User: The target is a reverse transcriptase zinc-binding domain-containing protein from Sorghum bicolor, possibly just one domain of it: MYHLFFICPFSQACWNFVGITWNLNLPHLGMIIDTRISFGNPVFMEVLITACRSIWCHRNNLIFDGKTCSLANWKAHFKHEFGLICIKSKPSRIDSLLLWLKSIS

The starting binder is a nanobody, numbered sequentially along its chain: QVQLQESGGGLVQAGGSLRVSCAASGRTFSIDVMAWFRQAPGKEREFLAAMNYDGRADYGDSVRGRFTISRDYAKNSVDLQLDGLRPEDTAVYYCAALSFDNNYDLDGPKIYWGQGTQVTVSS

The two are predicted to dock like this:
Amino acid sequence: MYHLFFICPFSQACWNFVGITWNLNLPHLGMIIDTRISFGNPVFMEVLITACRSIWCHRNNLIFDGKTCSLANWKAHFKHEFGLICIKSKPSRIDSLLLWLKSIS
Amino acid sequence: QVQLQESGGGLVQAGGSLRVSCAASGRTFSIDVMAWFRQAPGKEREFLAAMNYDGRADYGDSVRGRFTISRDYAKNSVDLQLDGLRPEDTAVYYCAALSFDNNYDLDGPKIYWGQGTQVTVSS
Repeated sequence: MYHLFFICPFSQACWNFVGITWNLNLPHLGMIIDTRISFGNPVFMEVLITACRSIWCHRNNLIFDGKTCSLANWKAHFKHEFGLICIKSKPSRIDSLLLWLKSIS
Repeated sequence: QVQLQESGGGLVQAGGSLRVSCAASGRTFSIDVMAWFRQAPGKEREFLAAMNYDGRADYGDSVRGRFTISRDYAKNSVDLQLDGLRPEDTAVYYCAALSFDNNYDLDGPKIYWGQGTQVTVSS
């Protein structure tokens, strides 16, 4: 699990796309705290959760459905899932979420 | 640009049903998610339901099992079937659409809102 989410080249490409670089020398909680600080945007948790879910779903599709790994497909899936987060969010958070989503588009 | 027009609101008795509809026009090919919200006076907008481009639906906890979202991709419309209505469901019901129209750099990801349709549930 740790290797699949953090170390594997596909997962690293996913994290790089959303602007996250993990400090793998830290314990797991320390990695989250360090990355939240380095990310610097208040939408970090929404980005983290959505990226983790999208990586997990993409790899399960590979294992169980025979589909090949595709960063382009992952990016599309991530953007759609994050878009759902945006539209469901409180008005006070929507602008920040959309601004961040626009920055990676 | 995307324009949204809600319809189907009105007065209904408690326990009754109503169907609200939302028609999208303009650059509808760029619409990713269509959704329904409601807002009662003095309260924040409350999420009710959403349907993305591939038909997957999600529901707010307060309406799960009572409300059903459906989407007609050919007509670019989204409906919300409101069943088991209660006086506390009285609100203005809003349609929303999330668009990923990046053409001309003017319209990046954006949420469009309709004008709303009033639903009033009497005791």

How does it sit?

Reply: It rests against a mostly helical surface. The binder's V33, A35 and F37 gather around target I87, and F47 meets target K88. Binder D32 and Y53 contact target H80, while R56 and D58 form salt bridges with target E81 and K88. In CDR3, L98, F100, P109 and I111 cover target K79, G83, I87, I94, L98, L101 and K102. All structures and binding effects here are computed, not measured in a laboratory.

User: What does a first step with the binder mutations Y53->H, D58->L and L98->Y do?

Reply: It is predicted to be deleterious, so the start remains the current lead. Leucine cannot keep D58's salt bridge to target K88, but the variant has no reliable pose, leaving the cause uncertain.

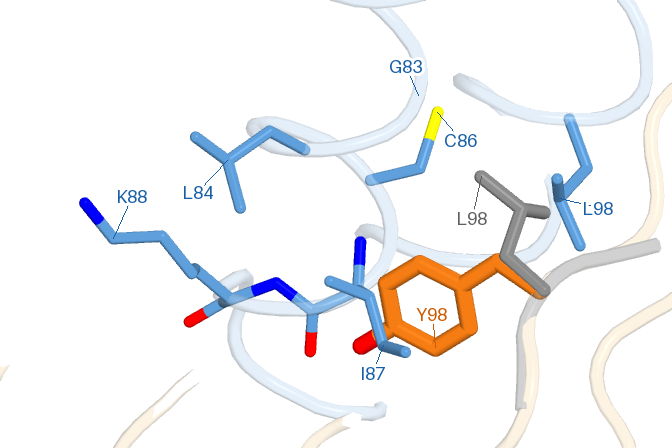
L98->Y laid onto the earlier design's pose near target G83, I87 and L98, with the old side chain gray, the new one orange and target residues blue. These views use one predicted model apiece and draw its polar contacts as dashes; the description keeps to bonds found in a majority of the models.

User: What about D32->Y, Y53->R and L106->N?

Reply: These are expected to reduce affinity and are dropped. Two replace residues that touch target H80, while L106 has no steady partner. The variant cannot be placed confidently, so contacts offer no explanation.

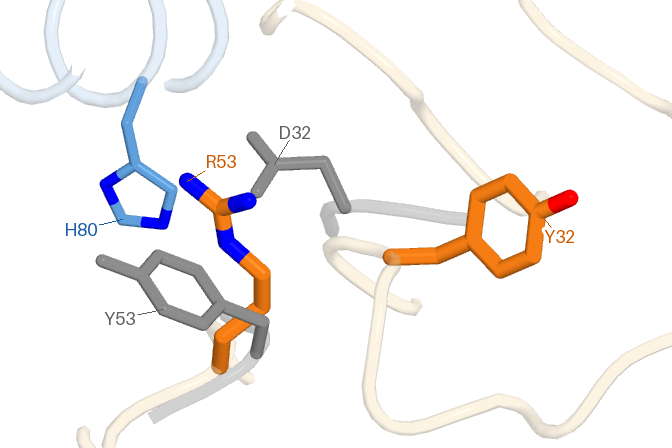
Y53->R and D32->Y beside target H80.

User: And V33->I alone, in CDR1?

Reply: A large predicted gain makes this the current lead. Valine touches only target I87, whereas isoleucine also reaches G83 and L84. Binder F100 picks up G83 too, though Y53 loses H80. The extra carbon probably fills space beside the helix, where glycine's lack of a side chain leaves room.

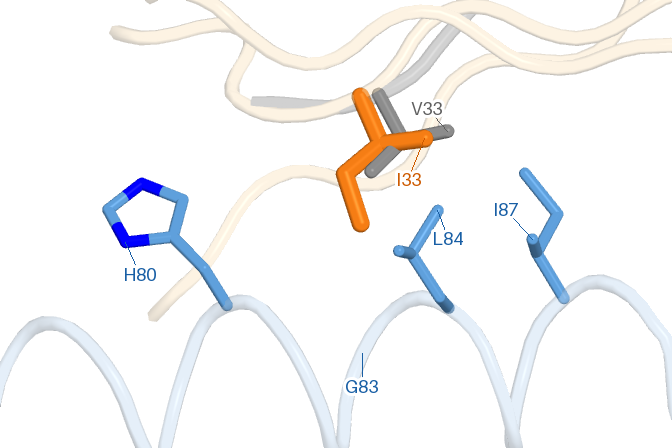
V33->I with target H80, G83, L84 and I87.

User: What does L98->F do in the binder's CDR3?

Reply: It is predicted to destabilize the complex, and the lead stays. The ring adds target I87 and L101 to leucine's contact with G83, but binder A35, F100 and I111 each lose a contact. In this setting, it may disturb its neighbors' packing.

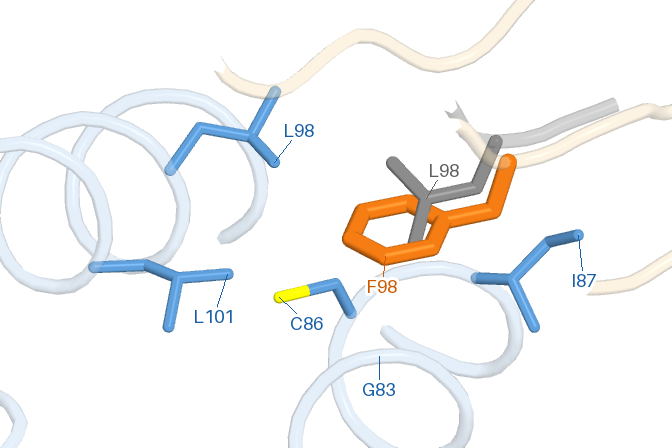
L98->F with target G83, C86, I87, L98 and L101.

User: Suppose L98->F comes with S99->A and D107->P.

Reply: That combination is predicted to be neutral and is not kept. The ring now lies against target G83, L98 and L101, and binder D32 and Y53 regain target H80. Position 99 has no steady contact and 107 only grazes target K102, so any compensation is probably indirect.

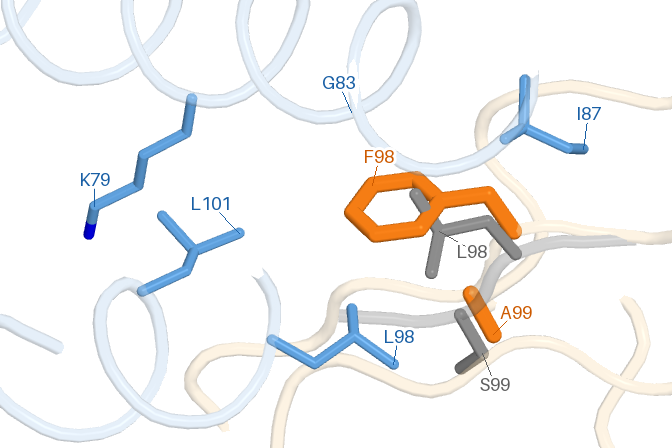
L98->F and S99->A near target K79, G83, I87, L98 and L101.

User: How about I33->F, N52->R and D107->N?

Reply: The predicted loss is large, and the lead holds. No dependable pose emerges. Larger side chains might crowd the space where I33 meets target G83, L84 and I87 and N52 meets H80, but that is conjecture.

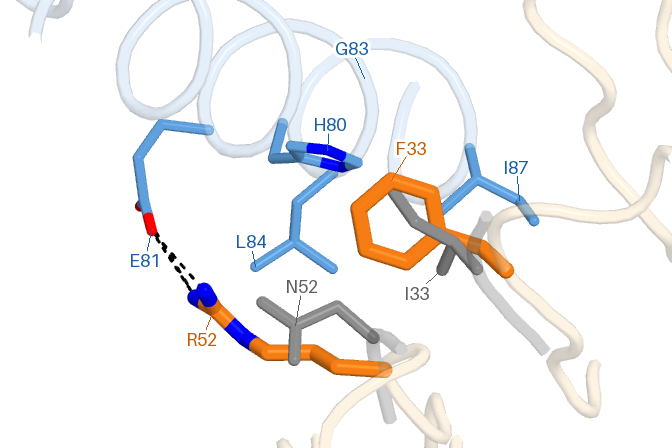
I33->F and N52->R near target H80, E81, G83, L84 and I87.

User: And N52->H with L98->F and S99->A?

Reply: This step is predicted to be beneficial and becomes the current lead. In CDR2, asparagine only rests against target H80, while histidine also hydrogen-bonds to it and reaches L84. Binder F98 again meets target G83, L98 and L101, though I33 loses I87. The neutral variant shares the other two mutations, which points toward histidine's polar ring, although that variant also carries D107->P.

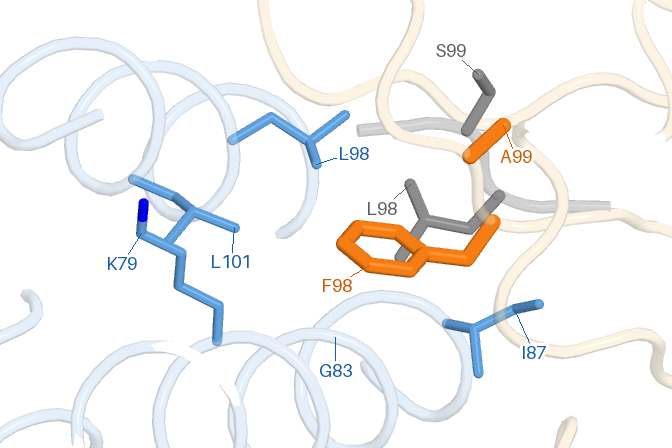
L98->F and S99->A with target K79, G83, I87, L98 and L101.

User: What happens with D32->Q, N103->D and G108->T?

Reply: They are expected to enhance affinity, and all three carry forward. Glutamine keeps the hydrogen bond to target H80 but gives up the packing, and position 103 stays without a steady partner. Threonine settles against target K102, which glycine only brushes. That may help, though the credit cannot be divided.

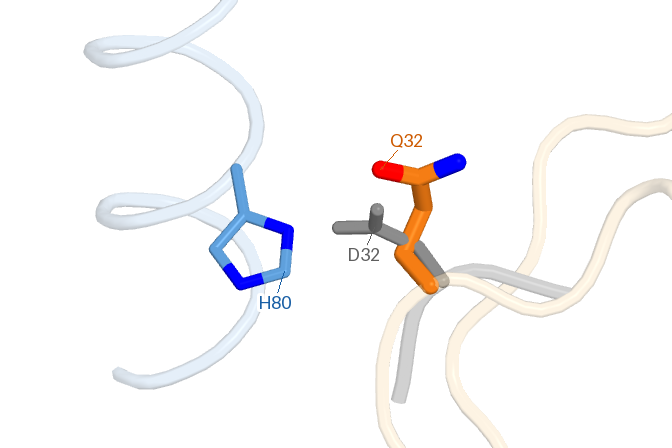
D32->Q beside target H80.

User: What about A97->G, L106->S and P109->G in CDR3?

Reply: The result is a predicted loss, so the lead is unchanged. Proline lies across target L98, L101 and K102, whereas glycine just skims L98. Positions 97 and 106 remain marginal. Losing proline's packing and rigidity plausibly outweighs a new backbone hydrogen bond between binder D107 and target S105.

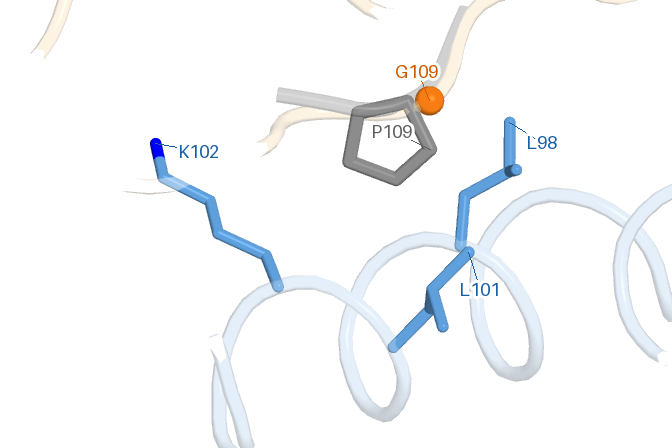
P109->G with target L98, L101 and K102.

User: And Q32->K, I33->N and H52->D?

Reply: Together they are predicted to be deleterious and are discarded. Lysine touches target H80 without glutamine's hydrogen bond, and aspartate loses both of histidine's partners, H80 and L84. Asparagine puts a polar amide against target L84 and I87, probably a poor match. A regained salt bridge from binder D58 to target K88 does not rescue the variant.

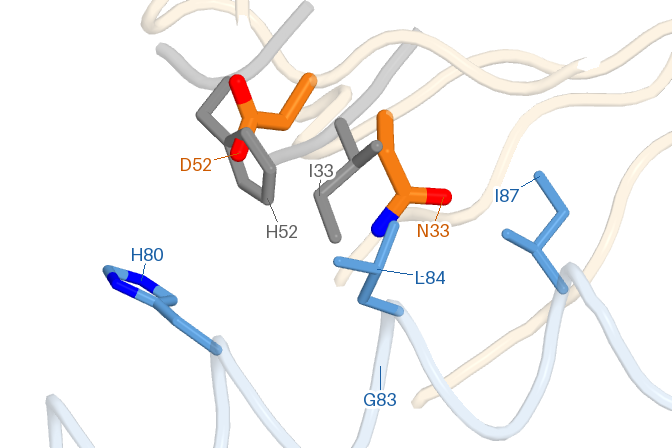
I33->N and H52->D near target H80, G83, L84 and I87.

User: How do R56->S, F100->Y and L106->G fare?

Reply: They are predicted to be neutral, leaving the lead in place. Serine forfeits the salt bridge to target E81, and tyrosine largely loses phenylalanine's hold on K79 and L101. Meanwhile, target K102 gains hydrogen bonds from binder G106, D107 and T108 and a salt bridge from D105. These changes may cancel out.

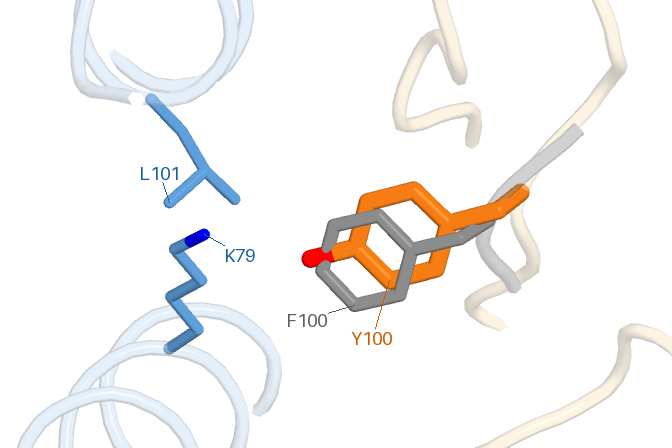
F100->Y with target K79 and L101.

User: What of Y53->H, F98->P and T108->P?

Reply: They are predicted to destabilize the complex greatly and are not kept. Histidine retains little of tyrosine's contact with target H80, while position 108 still meets K102. Binder P98 trades target L101 for I87, which binder I111 loses. Two new prolines may distort CDR3, though neither is tried alone.

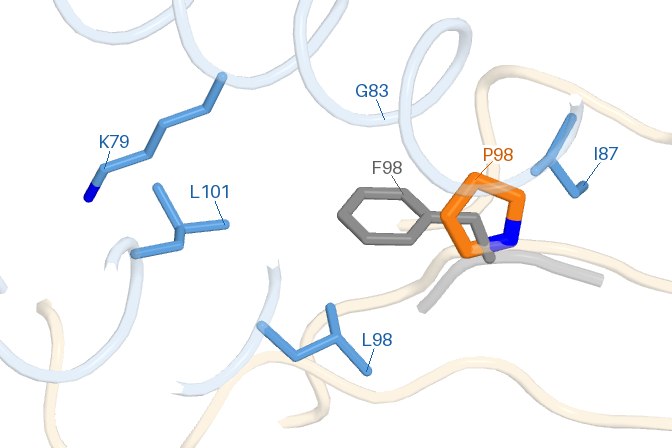
F98->P with target K79, G83, I87, L98 and L101.

User: And F29->S by itself?

Reply: It is predicted to be neutral, so F29 stays. Neither side chain at this CDR1 position touches the target consistently, which fits the result.

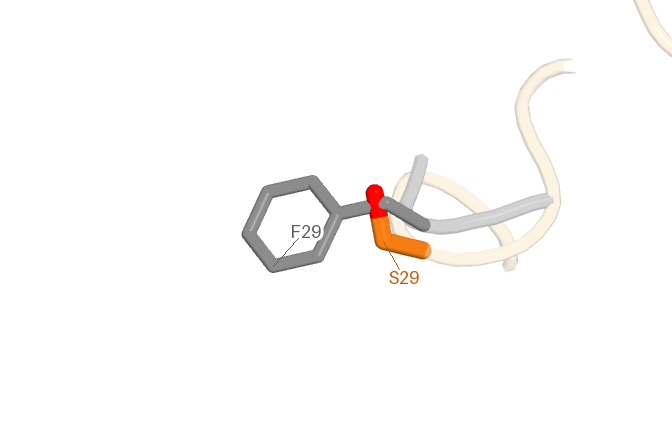
F29->S, with no target residue close enough to draw.

User: What about L106->I, P109->G and I111->Q?

Reply: This step is expected to reduce affinity sharply, and the lead stands. There is no trustworthy pose to inspect. In the lead, however, I111 nestles against target C86, I87, I94 and L98, with P109 covering the adjoining surface. Glutamine and glycine probably serve this hydrophobic patch poorly.

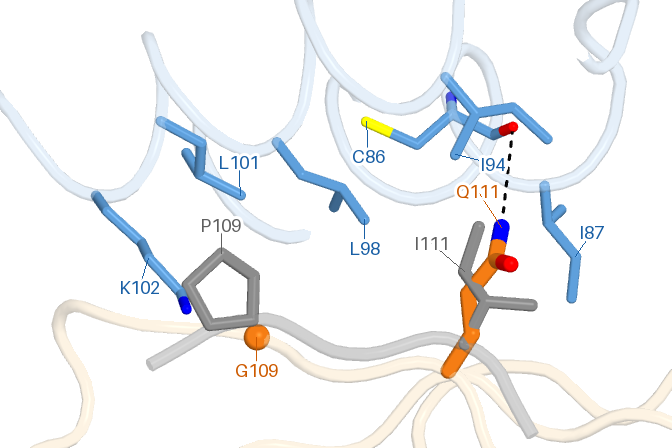
I111->Q and P109->G near target C86, I87, I94, L98, L101 and K102.

User: And H52->D, R56->Y and A97->S?

Reply: These bring a large predicted loss and are set aside. Aspartate hydrogen-bonds to target H80 this time, but again misses L84. Tyrosine loses arginine's salt bridge to target E81, and position 97 still only grazes I87. Since the neutral R56->S variant also lacks that bridge, histidine's packing may matter more, although no mutation is isolated.

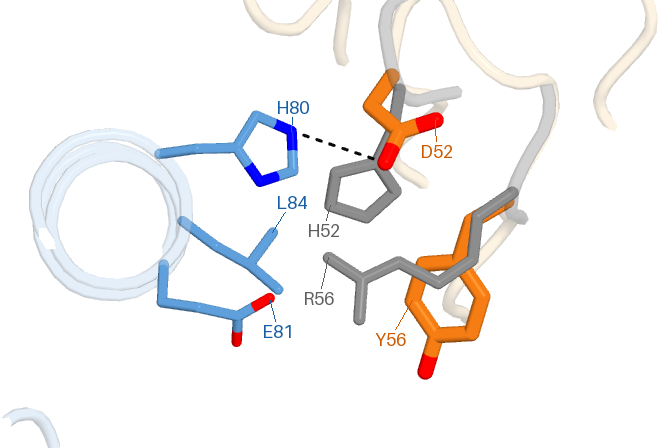
H52->D and R56->Y with target H80, E81 and L84.

User: What do Y53->K, F100->W and L106->N do?

Reply: They are predicted to stabilize the complex, giving a new lead. Tryptophan keeps target K79 and L101 and extends to S105, while binder T108 gains a hydrogen bond to target K102. Lysine mostly lets go of target H80, binder Q32 loses its hydrogen bond there, and N106 remains peripheral. The broader ring is a plausible contributor, but the credit belongs to the set.

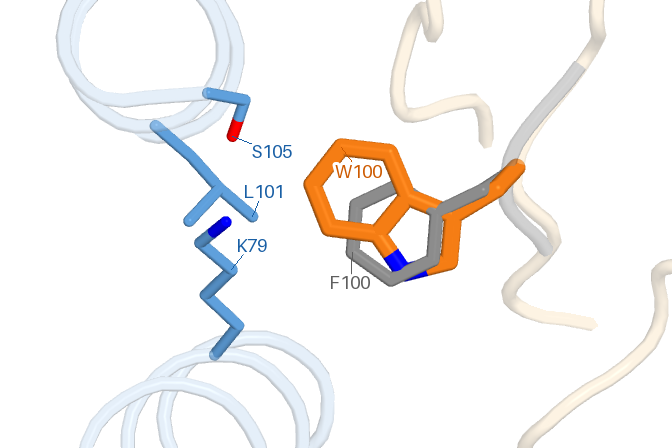
F100->W with target K79, L101 and S105.

User: Which design is best overall?

Reply: That one, with a confident modelled interface and a large predicted gain over the start. It carries D32->Q, V33->I, N52->H, Y53->K, L98->F, S99->A, F100->W, N103->D, L106->N and G108->T.

Its sequence is: QVQLQESGGGLVQAGGSLRVSCAASGRTFSIQIMAWFRQAPGKEREFLAAMHKDGRADYGDSVRGRFTISRDYAKNSVDLQLDGLRPEDTAVYYCAAFAWDNDYDNDTPKIYWGQGTQVTVSS

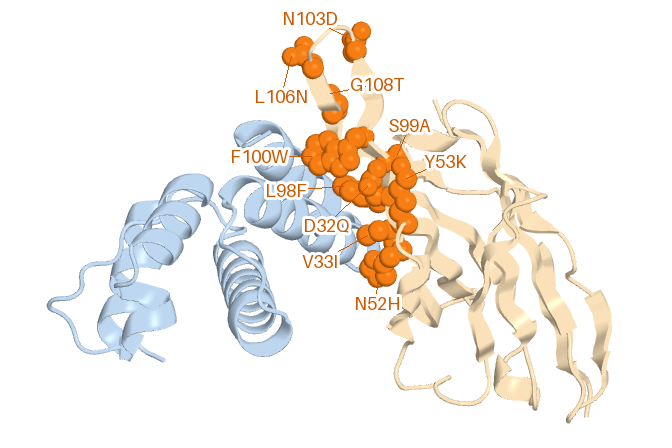
The whole final complex, with the target pale blue, the binder pale orange and side chains that differ from the start as orange spheres.

User: What does this target want from a binder?

Reply: The predictions favor hydrophobic cover over its helices, with polar contacts at the edges. Isoleucine at binder position 33, beside target L84, has the clearest support. Histidine at 52 hydrogen-bonds to target H80 and packs against L84. In CDR3, P109 and I111 cover the patch around target I87, I94, L98 and L101. Tryptophan at 100 spans target K79 to S105, while phenylalanine at 98 is favored only alongside other mutations.

Framework residues F37, F47 and R45 meet target I87, K88, S89 and P91. Binder T108 and R56 supply polar partners for target K102 and E81, though R56 seems replaceable when other contacts compensate.

The predictions disfavor variants with phenylalanine or asparagine at 33, aspartate or arginine at 52, proline or tyrosine at 98, glycine at 109 or glutamine at 111. All of these come with other mutations, so each warning is tentative.